Client: How can a small binder cover a patch of leucine, isoleucine and methionine while also satisfying the lysines and exposed backbone around it? That is the problem at this site on the aminoglycoside phosphotransferase domain-containing protein from Thalassotalea sp. 42_200_T64.

The target is: MATYTQLNQQEIQKLADNYHLTVAEFEPMDGGNGNSSHLMKTEESSYVLTVCDDKIFDEVFKMGKLLLLLEEHDIPCTRLISQVNSDILTTHSDKPVMLKPYIEGQVHDSLYP

The starting 66-residue minibinder is: MTRAEFFREMRKNGITDRMIEKQPSLNEVVASFVRAFEGMSAAEQFRQAMRAIPVIKKYVEDLMNQ

The predicted pose of the binder on its target:
């Protein structure tokens, strides 16, 4: 991978704080070309935290808003988890970050999300 | 349903190539649909695509008009 973000414990916990989540364990996973994903486990659930290494915030924000709209219409698609302040994205080193539920058996490769 | 098939259905329903070019995030959303559809029958996949397309169209139209 030409660009890759690897989070340490302090960094992923800081991001998880935006969602009021406490990280029990985490590990890198294949996020596909242009994304860096971590499996993030809490006591209650598992999530995929994705740093969008090669995308601009506005582009990712538009994608997130459309995904929320589709979910509102009960259309099957990737679900984004909103922060406690209701924002759908945060940043890490000026890169957009999103949180998704972990779906057991789902492949997270170069195909988004 | 493939990504190409989904884009073909979008075009049939008035989502133009120009609209797609101006909203590059649609590629990622379509990929999300294709992955979410993999456990469905072909008929169910088509039905869900037809539900999604009007929502996508309105969203893109609203963005282009502000």
């Amino acid at each position: 991978m030409a660009t890759y973000t690897q989070l340490n414990q302090q960094e992923i916990q800081k991001l998880a704080d935006n969602y009021h989540l406490t990280v029990a364990e985490f590990e890198p996973m294949d996020g596909g070309n242009g994304n860096s994903s971590h499996l993030m486990k809490t006591e209650e659930s598992s999530y995929v935290l994705t740093v969008c290494d090669d995308k601009i915030f506005d582009e990712v924000f538009k994608m997130g808003k459309l995904l929320l709209l589709l979910e509102e219409h009960d259309i099957p698609c990737t679900r984004l988890i909103s922060q406690v302040n209701s924002d759908i994205l945060t940043t890490h080193s000026d890169k957009p970050v999103m949180l998704k539920p972990y779906i057991e058996g789902q492949v997270h490769d170069s195909l988004y999300p | 349903m493939t990504r190409a098939e989904f884009f073909r259905e979008m075009r049939k329903n008035g989502i133009t190539d120009r609209m797609i070019e101006k909203q590059p995030s649609l590629n990622e959303v379509v990929a999300s649909f294709v992955r979410a559809f993999e456990g469905m029958s072909a008929a169910e996949q088509f039905r869900q695509a037809m539900r999604a397309i009007p929502v996508i169209k309105k969203y893109v139209e609203d963005l282009m008009n502000q």

Consultant: The binder meets the site mainly with helices 3 and 4. All structures and binding changes here are computed from modelled interfaces, not measured. Each design is compared with its parent, the best design so far.

Client: Binder Arg35, in helix 3, grazes a target loop around Asp109 and Leu111. Would mutating arginine 35 to glutamine weaken binding?

Consultant: No, predicted binding is about the same, so the parent stays. Gln35 rests against target Leu111, apparently adding little.

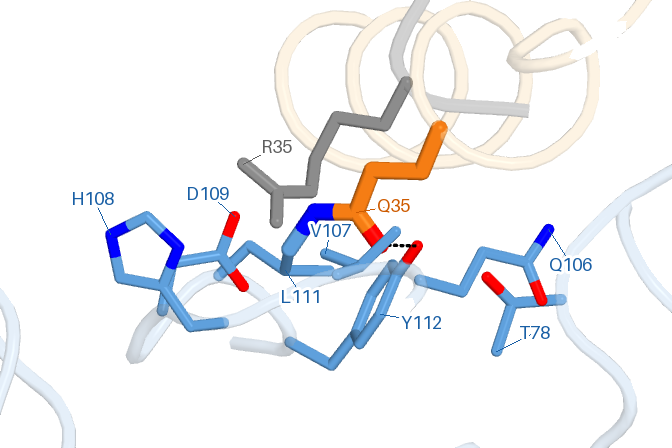
Arginine 35 to glutamine, with the old side chain gray, the new one orange, and target residues including Asp109 and Leu111 blue. Here and below, any dashes link polar atoms that lie close in one sampled model; the description keeps to bonds found in a majority of the models.

Client: Binder Ser32, in helix 3, hydrogen-bonds to the backbone and side chain of target Thr78. What happens to affinity with serine 32 to methionine?

Consultant: Predicted affinity holds steady, and the parent stays. Met32 reaches target Met63 and Leu67, while binder Val29 loses Leu67. New nonpolar contact may offset the lost hydrogen bonds.

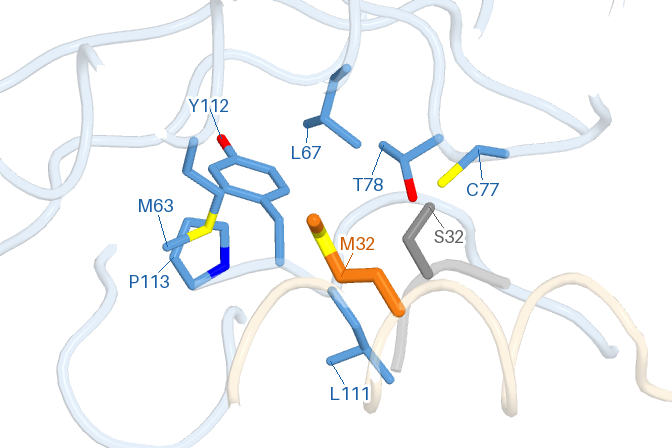
Serine 32 to methionine, near target Met63, Leu67 and Thr78.

Client: Back at that lightly touched target loop, how does arginine 35 to asparagine compare?

Consultant: It is expected to bind much like the parent, which we keep. Asn35 has no lasting contact, and binder Val29 loses target Leu67. The arginine seems to contribute little here.

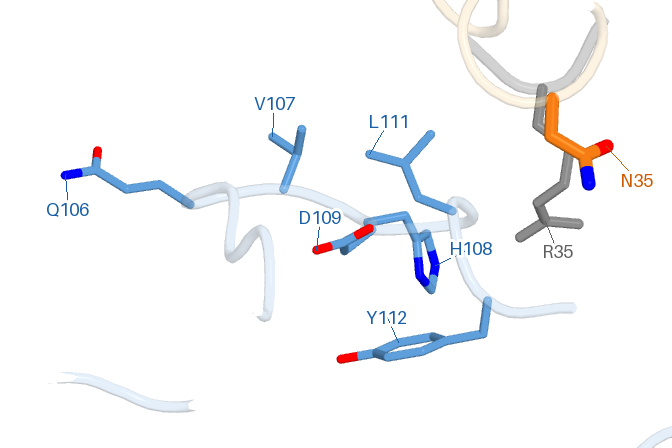
Arginine 35 to asparagine, near target His108, Asp109 and Leu111.

Client: How would you classify phenylalanine 33 to serine with lysine 58 to arginine? Phe33, in helix 3, lies against target Leu70, Ile75 and Cys77; Lys58, in helix 4, has no steady partner.

Consultant: Affinity-enhancing in the prediction, so this becomes the parent. Ser33 only brushes the target, Arg58 makes no steady contact, and binder Phe37 gains target Pro76. Removing the bulky ring may let neighbours settle, but neither mutation is tested alone.

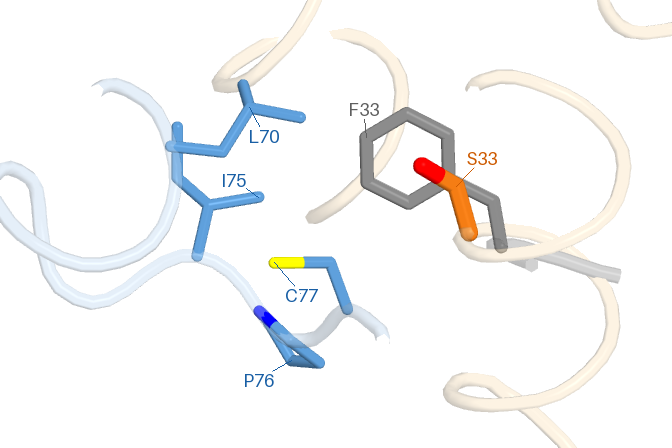
Phenylalanine 33 to serine, near target Leu70, Ile75, Pro76 and Cys77.

Client: Consider glutamate 21 to aspartate, glutamine 23 to asparagine, serine 25 to methionine and serine 33 to leucine. Glu21, in helix 2, has no steady contact, and loop residue Gln23 grazes target Lys62. In helix 3, Ser25 meets target Met63, and Ser33 brushes target Leu70, Pro76 and Cys77. How does the thermodynamic favourability of binding change?

Consultant: It is predicted to go up, and all four carry forward. Met25 spans target Lys62 and Met63, and Leu33 meets target Leu70, while Asp21 and Asn23 lack steady contacts. Better nonpolar coverage is a plausible reason, though the credit belongs to the set.

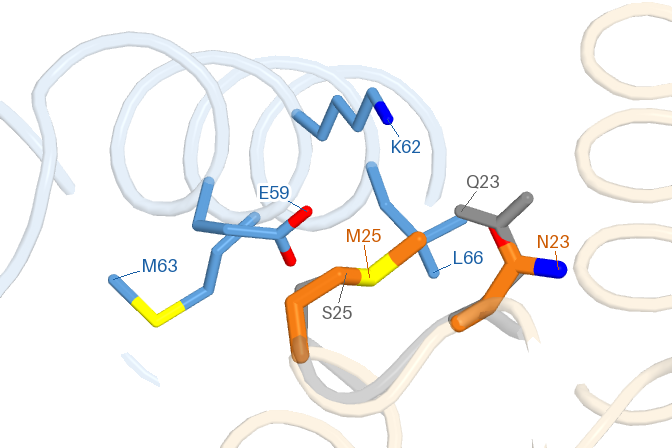
Serine 25 to methionine and glutamine 23 to asparagine, near target Lys62 and Met63.

Client: In this parent, binder Arg35 skims target His108, Ser110 and Tyr112. Would arginine 35 to asparagine bind less well now?

Consultant: No, about as well in the model, so the parent stays. Asn35 just reaches target Gln106, probably exchanging one marginal contact for another.

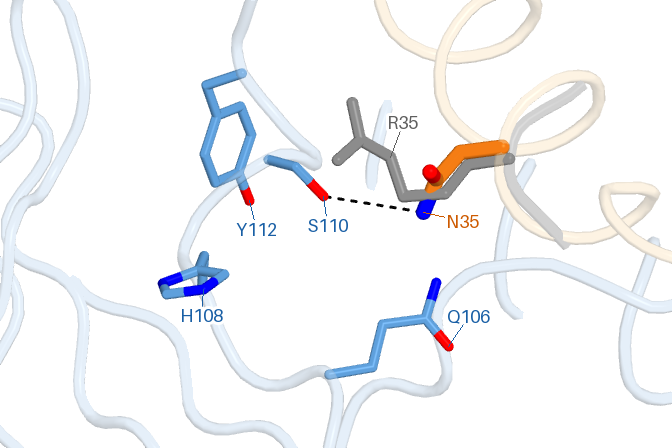
Arginine 35 to asparagine, near target Gln106, His108, Ser110 and Tyr112.

Client: What happens with proline 24 to valine, glutamate 28 to arginine, glutamine 48 to leucine and arginine 51 to glutamine? In helix 3, Pro24 grazes target Glu59, while Glu28 forms a salt bridge with target Lys55 and touches Met63. In helix 4, Gln48 meets target Pro76, and Arg51 lies on target Ile75, hydrogen-bonding to the backbone of His73 and Asp74.

Consultant: Predicted affinity falls sharply, and the parent stays. No reliable bound arrangement emerges, so the new contacts are unknown. Placing a positive charge near target Lys55 and shortening the donor at binder position 51 could both hurt.

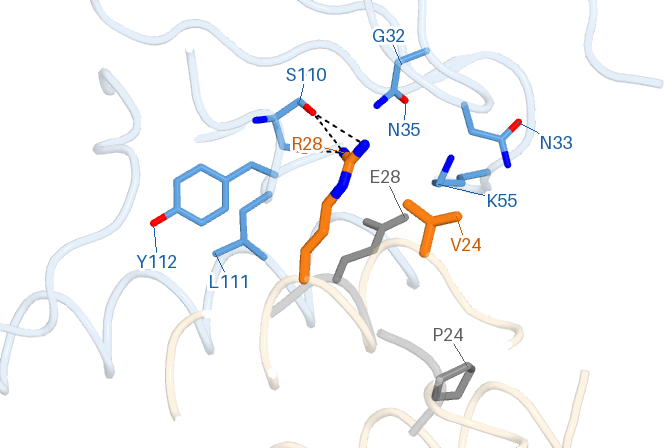
Glutamate 28 to arginine and proline 24 to valine, with target Asn35, Lys55 and Tyr112.

Client: In helix 4, binder Val55 contacts target Leu69, Leu70 and His73, and binder Leu63 contacts target Lys62. How does valine 55 to serine with leucine 63 to isoleucine compare?

Consultant: It is modelled to bind much as the parent does, and is not kept. Ser55 retains only target Leu69, Ile63 scarcely reaches target Lys62, and binder Tyr59 loses Leu69. The contacts don't explain why these losses are tolerated.

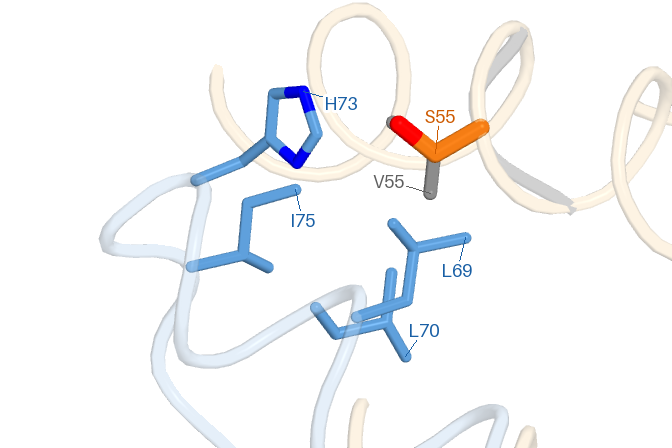
Valine 55 to serine, near target Leu69, Leu70 and His73.

Client: Starting from those same valine contacts, how would you classify valine 55 to alanine alone?

Consultant: Affinity-reducing, by prediction, so valine stays. Ala55 keeps only target Leu69, and the binder shifts. Its Tyr59 and Asp62 gain contact around target Lys62, while its Met25, Glu28 and Val29 lose target Lys62, Met63 and Leu67, respectively. Since the serine design tolerates a small residue, the shift may matter more than lost bulk.

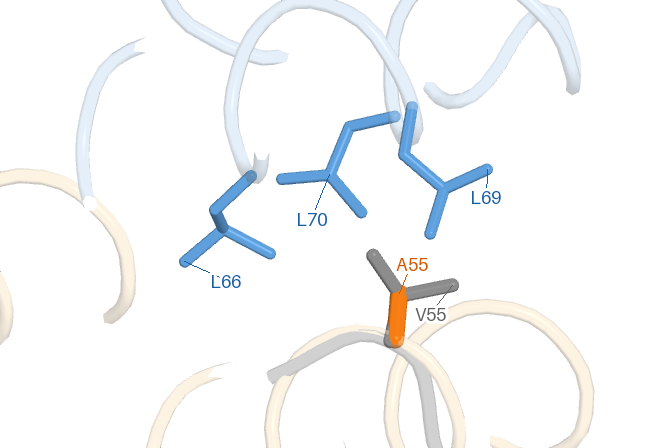
Valine 55 to alanine, with the old binder laid onto the new pose, near target Leu66, Leu69 and Leu70.

Client: Take valine 29 to tryptophan, alanine 52 to tryptophan, valine 55 to leucine and arginine 58 to serine. Val29, in helix 3, sits against target Met63, Leu66 and Leu67. In helix 4, Ala52 meets target Ile75, Val55 meets target Leu69, Leu70 and His73, and Arg58 grazes that histidine. How is favourability affected?

Consultant: It drops steeply in the prediction, and we keep the parent. The model cannot place this binder with confidence. Tryptophans may overcrowd spaces suited to small side chains, but no single mutation can be blamed.

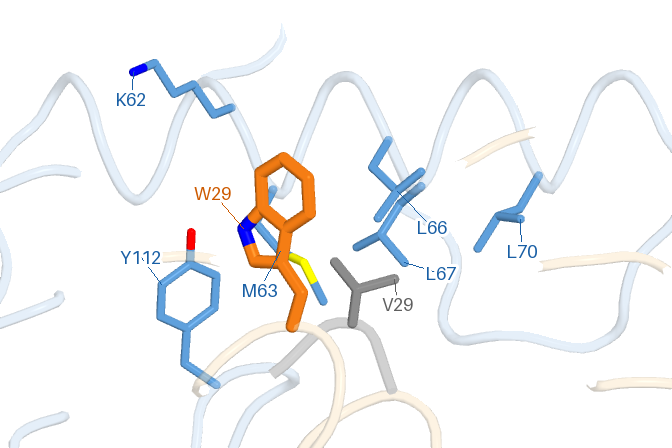
Valine 29 to tryptophan, with target Met63, Leu66 and Leu67.

Client: Binder Asn27, in helix 3, has no steady target contact. Would asparagine 27 to aspartate bind less well?

Consultant: No, it is predicted to bind better, and becomes the parent. Asp27 also lacks a steady partner, and binder Gln48 loses target Pro76. These contacts don't explain the gain; a longer-range charge effect is one possibility.

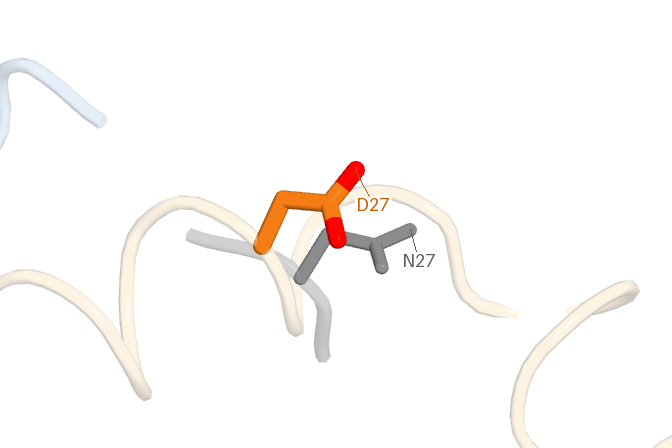
Asparagine 27 to aspartate, with no target residue close enough to draw.

Client: What happens with arginine 3 to serine and arginine 51 to tryptophan? Arg3, in helix 1, makes no steady contact; Arg51 still bonds to the backbone of target His73 and Asp74 and lies on Ile75.

Consultant: Computed affinity falls a long way, so both are dropped. Trp51 keeps target His73 and Ile75 but loses the Asp74 bond. Target Pro76 regains binder Gln48 and loses binder Phe37. Arginine can donate to neighbouring carbonyls in a way tryptophan's lone NH cannot, which may explain this, although position 3 also changes.

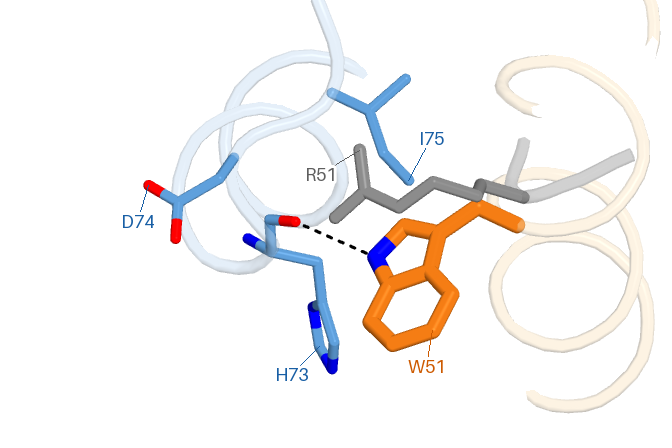
Arginine 51 to tryptophan, near target His73, Asp74 and Ile75.

Client: How does a design with methionine 25 to isoleucine, arginine 35 to isoleucine, valine 55 to isoleucine and tyrosine 59 to tryptophan compare? Met25 covers target Lys62 and Met63, Arg35 now hydrogen-bonds to the backbone of target Ser110 and Tyr112, and Val55 meets target Leu69, Leu70 and His73. Tyr59, in helix 4, bonds to the backbone of target Lys62 and lies against Lys62, Lys65, Leu66 and Leu69.

Consultant: It is expected to bind far more weakly, so the parent stays. Ile25 meets target Glu59 and Met63, Ile35 meets target Thr78 and Ile103, and Ile55 adds target Ile75. Binder Glu28 also gains a hydrogen bond to target Asn35. However, Trp59 loses target Lys65, and binder positions 35 and 59 lose their bonds to target backbone, which may outweigh the gains.

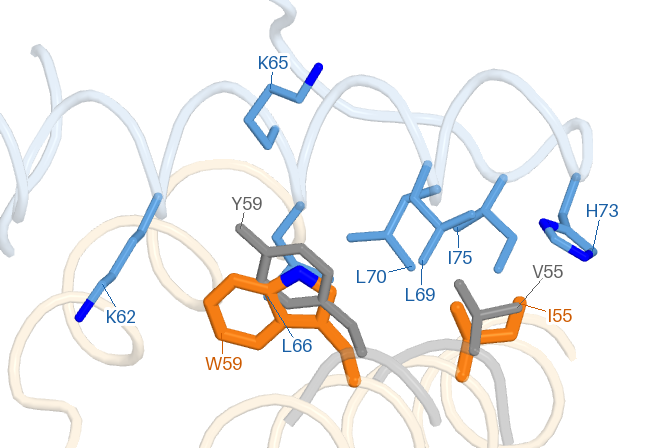
Valine 55 to isoleucine and tyrosine 59 to tryptophan, near target Lys62, Leu66, Leu69 and Ile75.

Client: Binder Ser32 bonds to target Thr78, and binder Leu33 contacts target Leu70 and Cys77. How would you classify serine 32 to glutamate with leucine 33 to methionine?

Consultant: Affinity-reducing in the model, and not kept. Met33 has leucine's partners. Glu32 touches target Thr78 without the hydrogen bonds and forms a salt bridge with target Lys100. That bridge may not repay the cost of stripping water from a carboxylate, though methionine could also contribute.

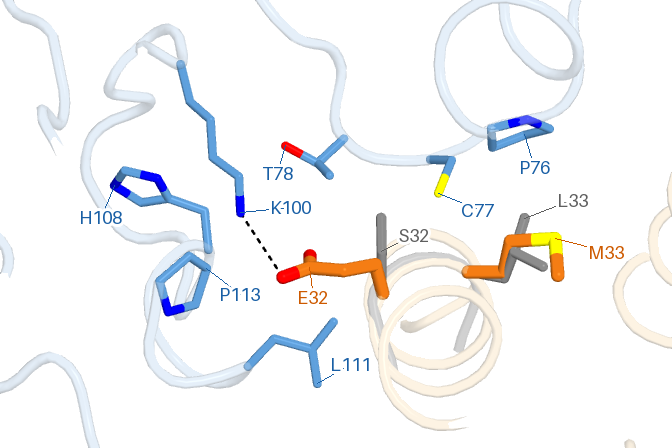
Serine 32 to glutamate and leucine 33 to methionine, near target Cys77, Thr78 and Lys100.

Client: How is favourability affected by serine 32 to histidine, alanine 36 to valine, alanine 52 to leucine and tyrosine 59 to glutamate? Ser32 bonds to target Thr78, Ala36 in helix 3 meets target Pro76, and Ala52 meets target Ile75. Tyr59 bonds to target Lys62 and lies along its helix.

Consultant: Predicted favourability goes down, and the parent stays. His32 bonds to the backbone of target Pro76, Val36 and Leu52 keep their partners, and binder Glu59 retains only target Leu66 and Leu69. The binder shifts, gaining some contacts but losing its salt bridge to target Lys55. Added bulk and the missing ring may together unseat it.

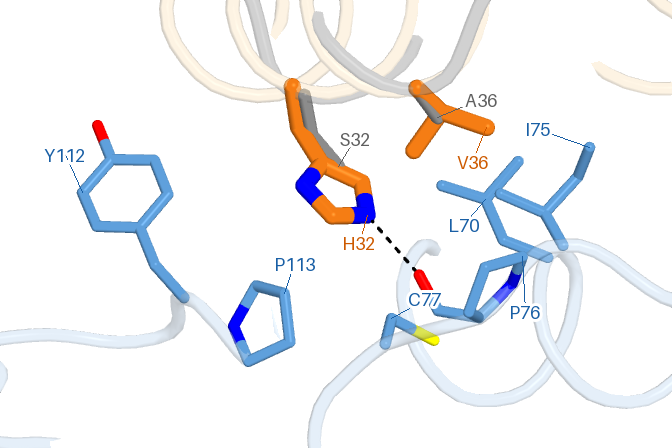
Serine 32 to histidine and alanine 36 to valine, with the old binder laid onto the new pose, near target Pro76, Cys77 and Pro113.

Client: Binder Glu28 pairs with target Lys55 and touches Met63. Would glutamate 28 to isoleucine bind less well?

Consultant: No, it is predicted to bind about as well, and the parent stays. Ile28 keeps target Met63 and adds Leu111 and Tyr112, so nonpolar contact may compensate for the salt bridge.

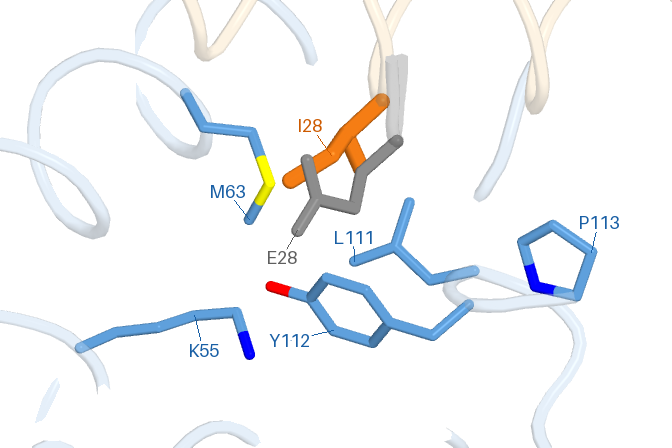
Glutamate 28 to isoleucine, near target Lys55, Met63, Leu111 and Tyr112.

Client: Which design is best overall?

Consultant: The one that introduces Asp27, also carrying Asp21, Asn23, Met25, Leu33 and Arg58. It is predicted to bind far better than the start, with a confidently modelled interface.

Its sequence is: MTRAEFFREMRKNGITDRMIDKNPMLDEVVASLVRAFEGMSAAEQFRQAMRAIPVIKRYVEDLMNQ

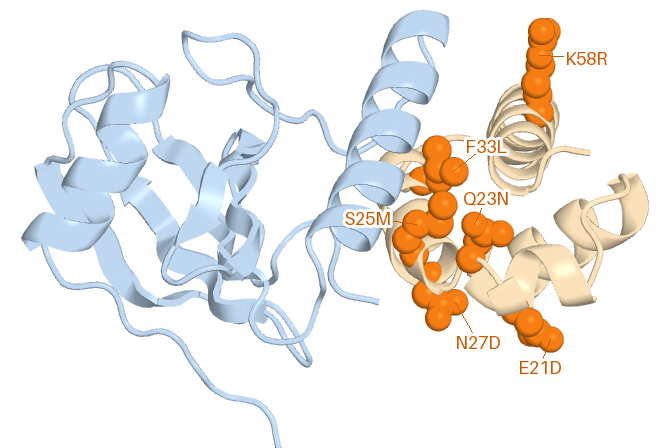
The final complex, with the target pale blue, the binder pale orange, and side chains that differ from the start as orange spheres.

Client: What does this target want from a binder?

Consultant: The predictions favour moderately sized nonpolar side chains in the centre: binder Met25, Val29, Leu33 and Val55 along the target helix from Lys62 to His73. Binder Ala36, Phe37, Met40 and Ala52 surround target Ile75 and Pro76.

Around that centre, they favour donors that reach target backbone: binder Ser32 to Thr78, Arg51 to His73 and Asp74, and Tyr59 to Lys62. Binder Arg35 also bonds to backbone, though it is replaceable in earlier parents. Position 32 tolerates methionine, position 28 accepts glutamate or isoleucine, and aspartate is favoured at 27 without direct contact.

They disfavour alanine at 55. They also disfavour designs that enlarge 29 or 52, put glutamate or histidine at 32, or replace Arg51 or Tyr59, although those warnings all come from combined mutations.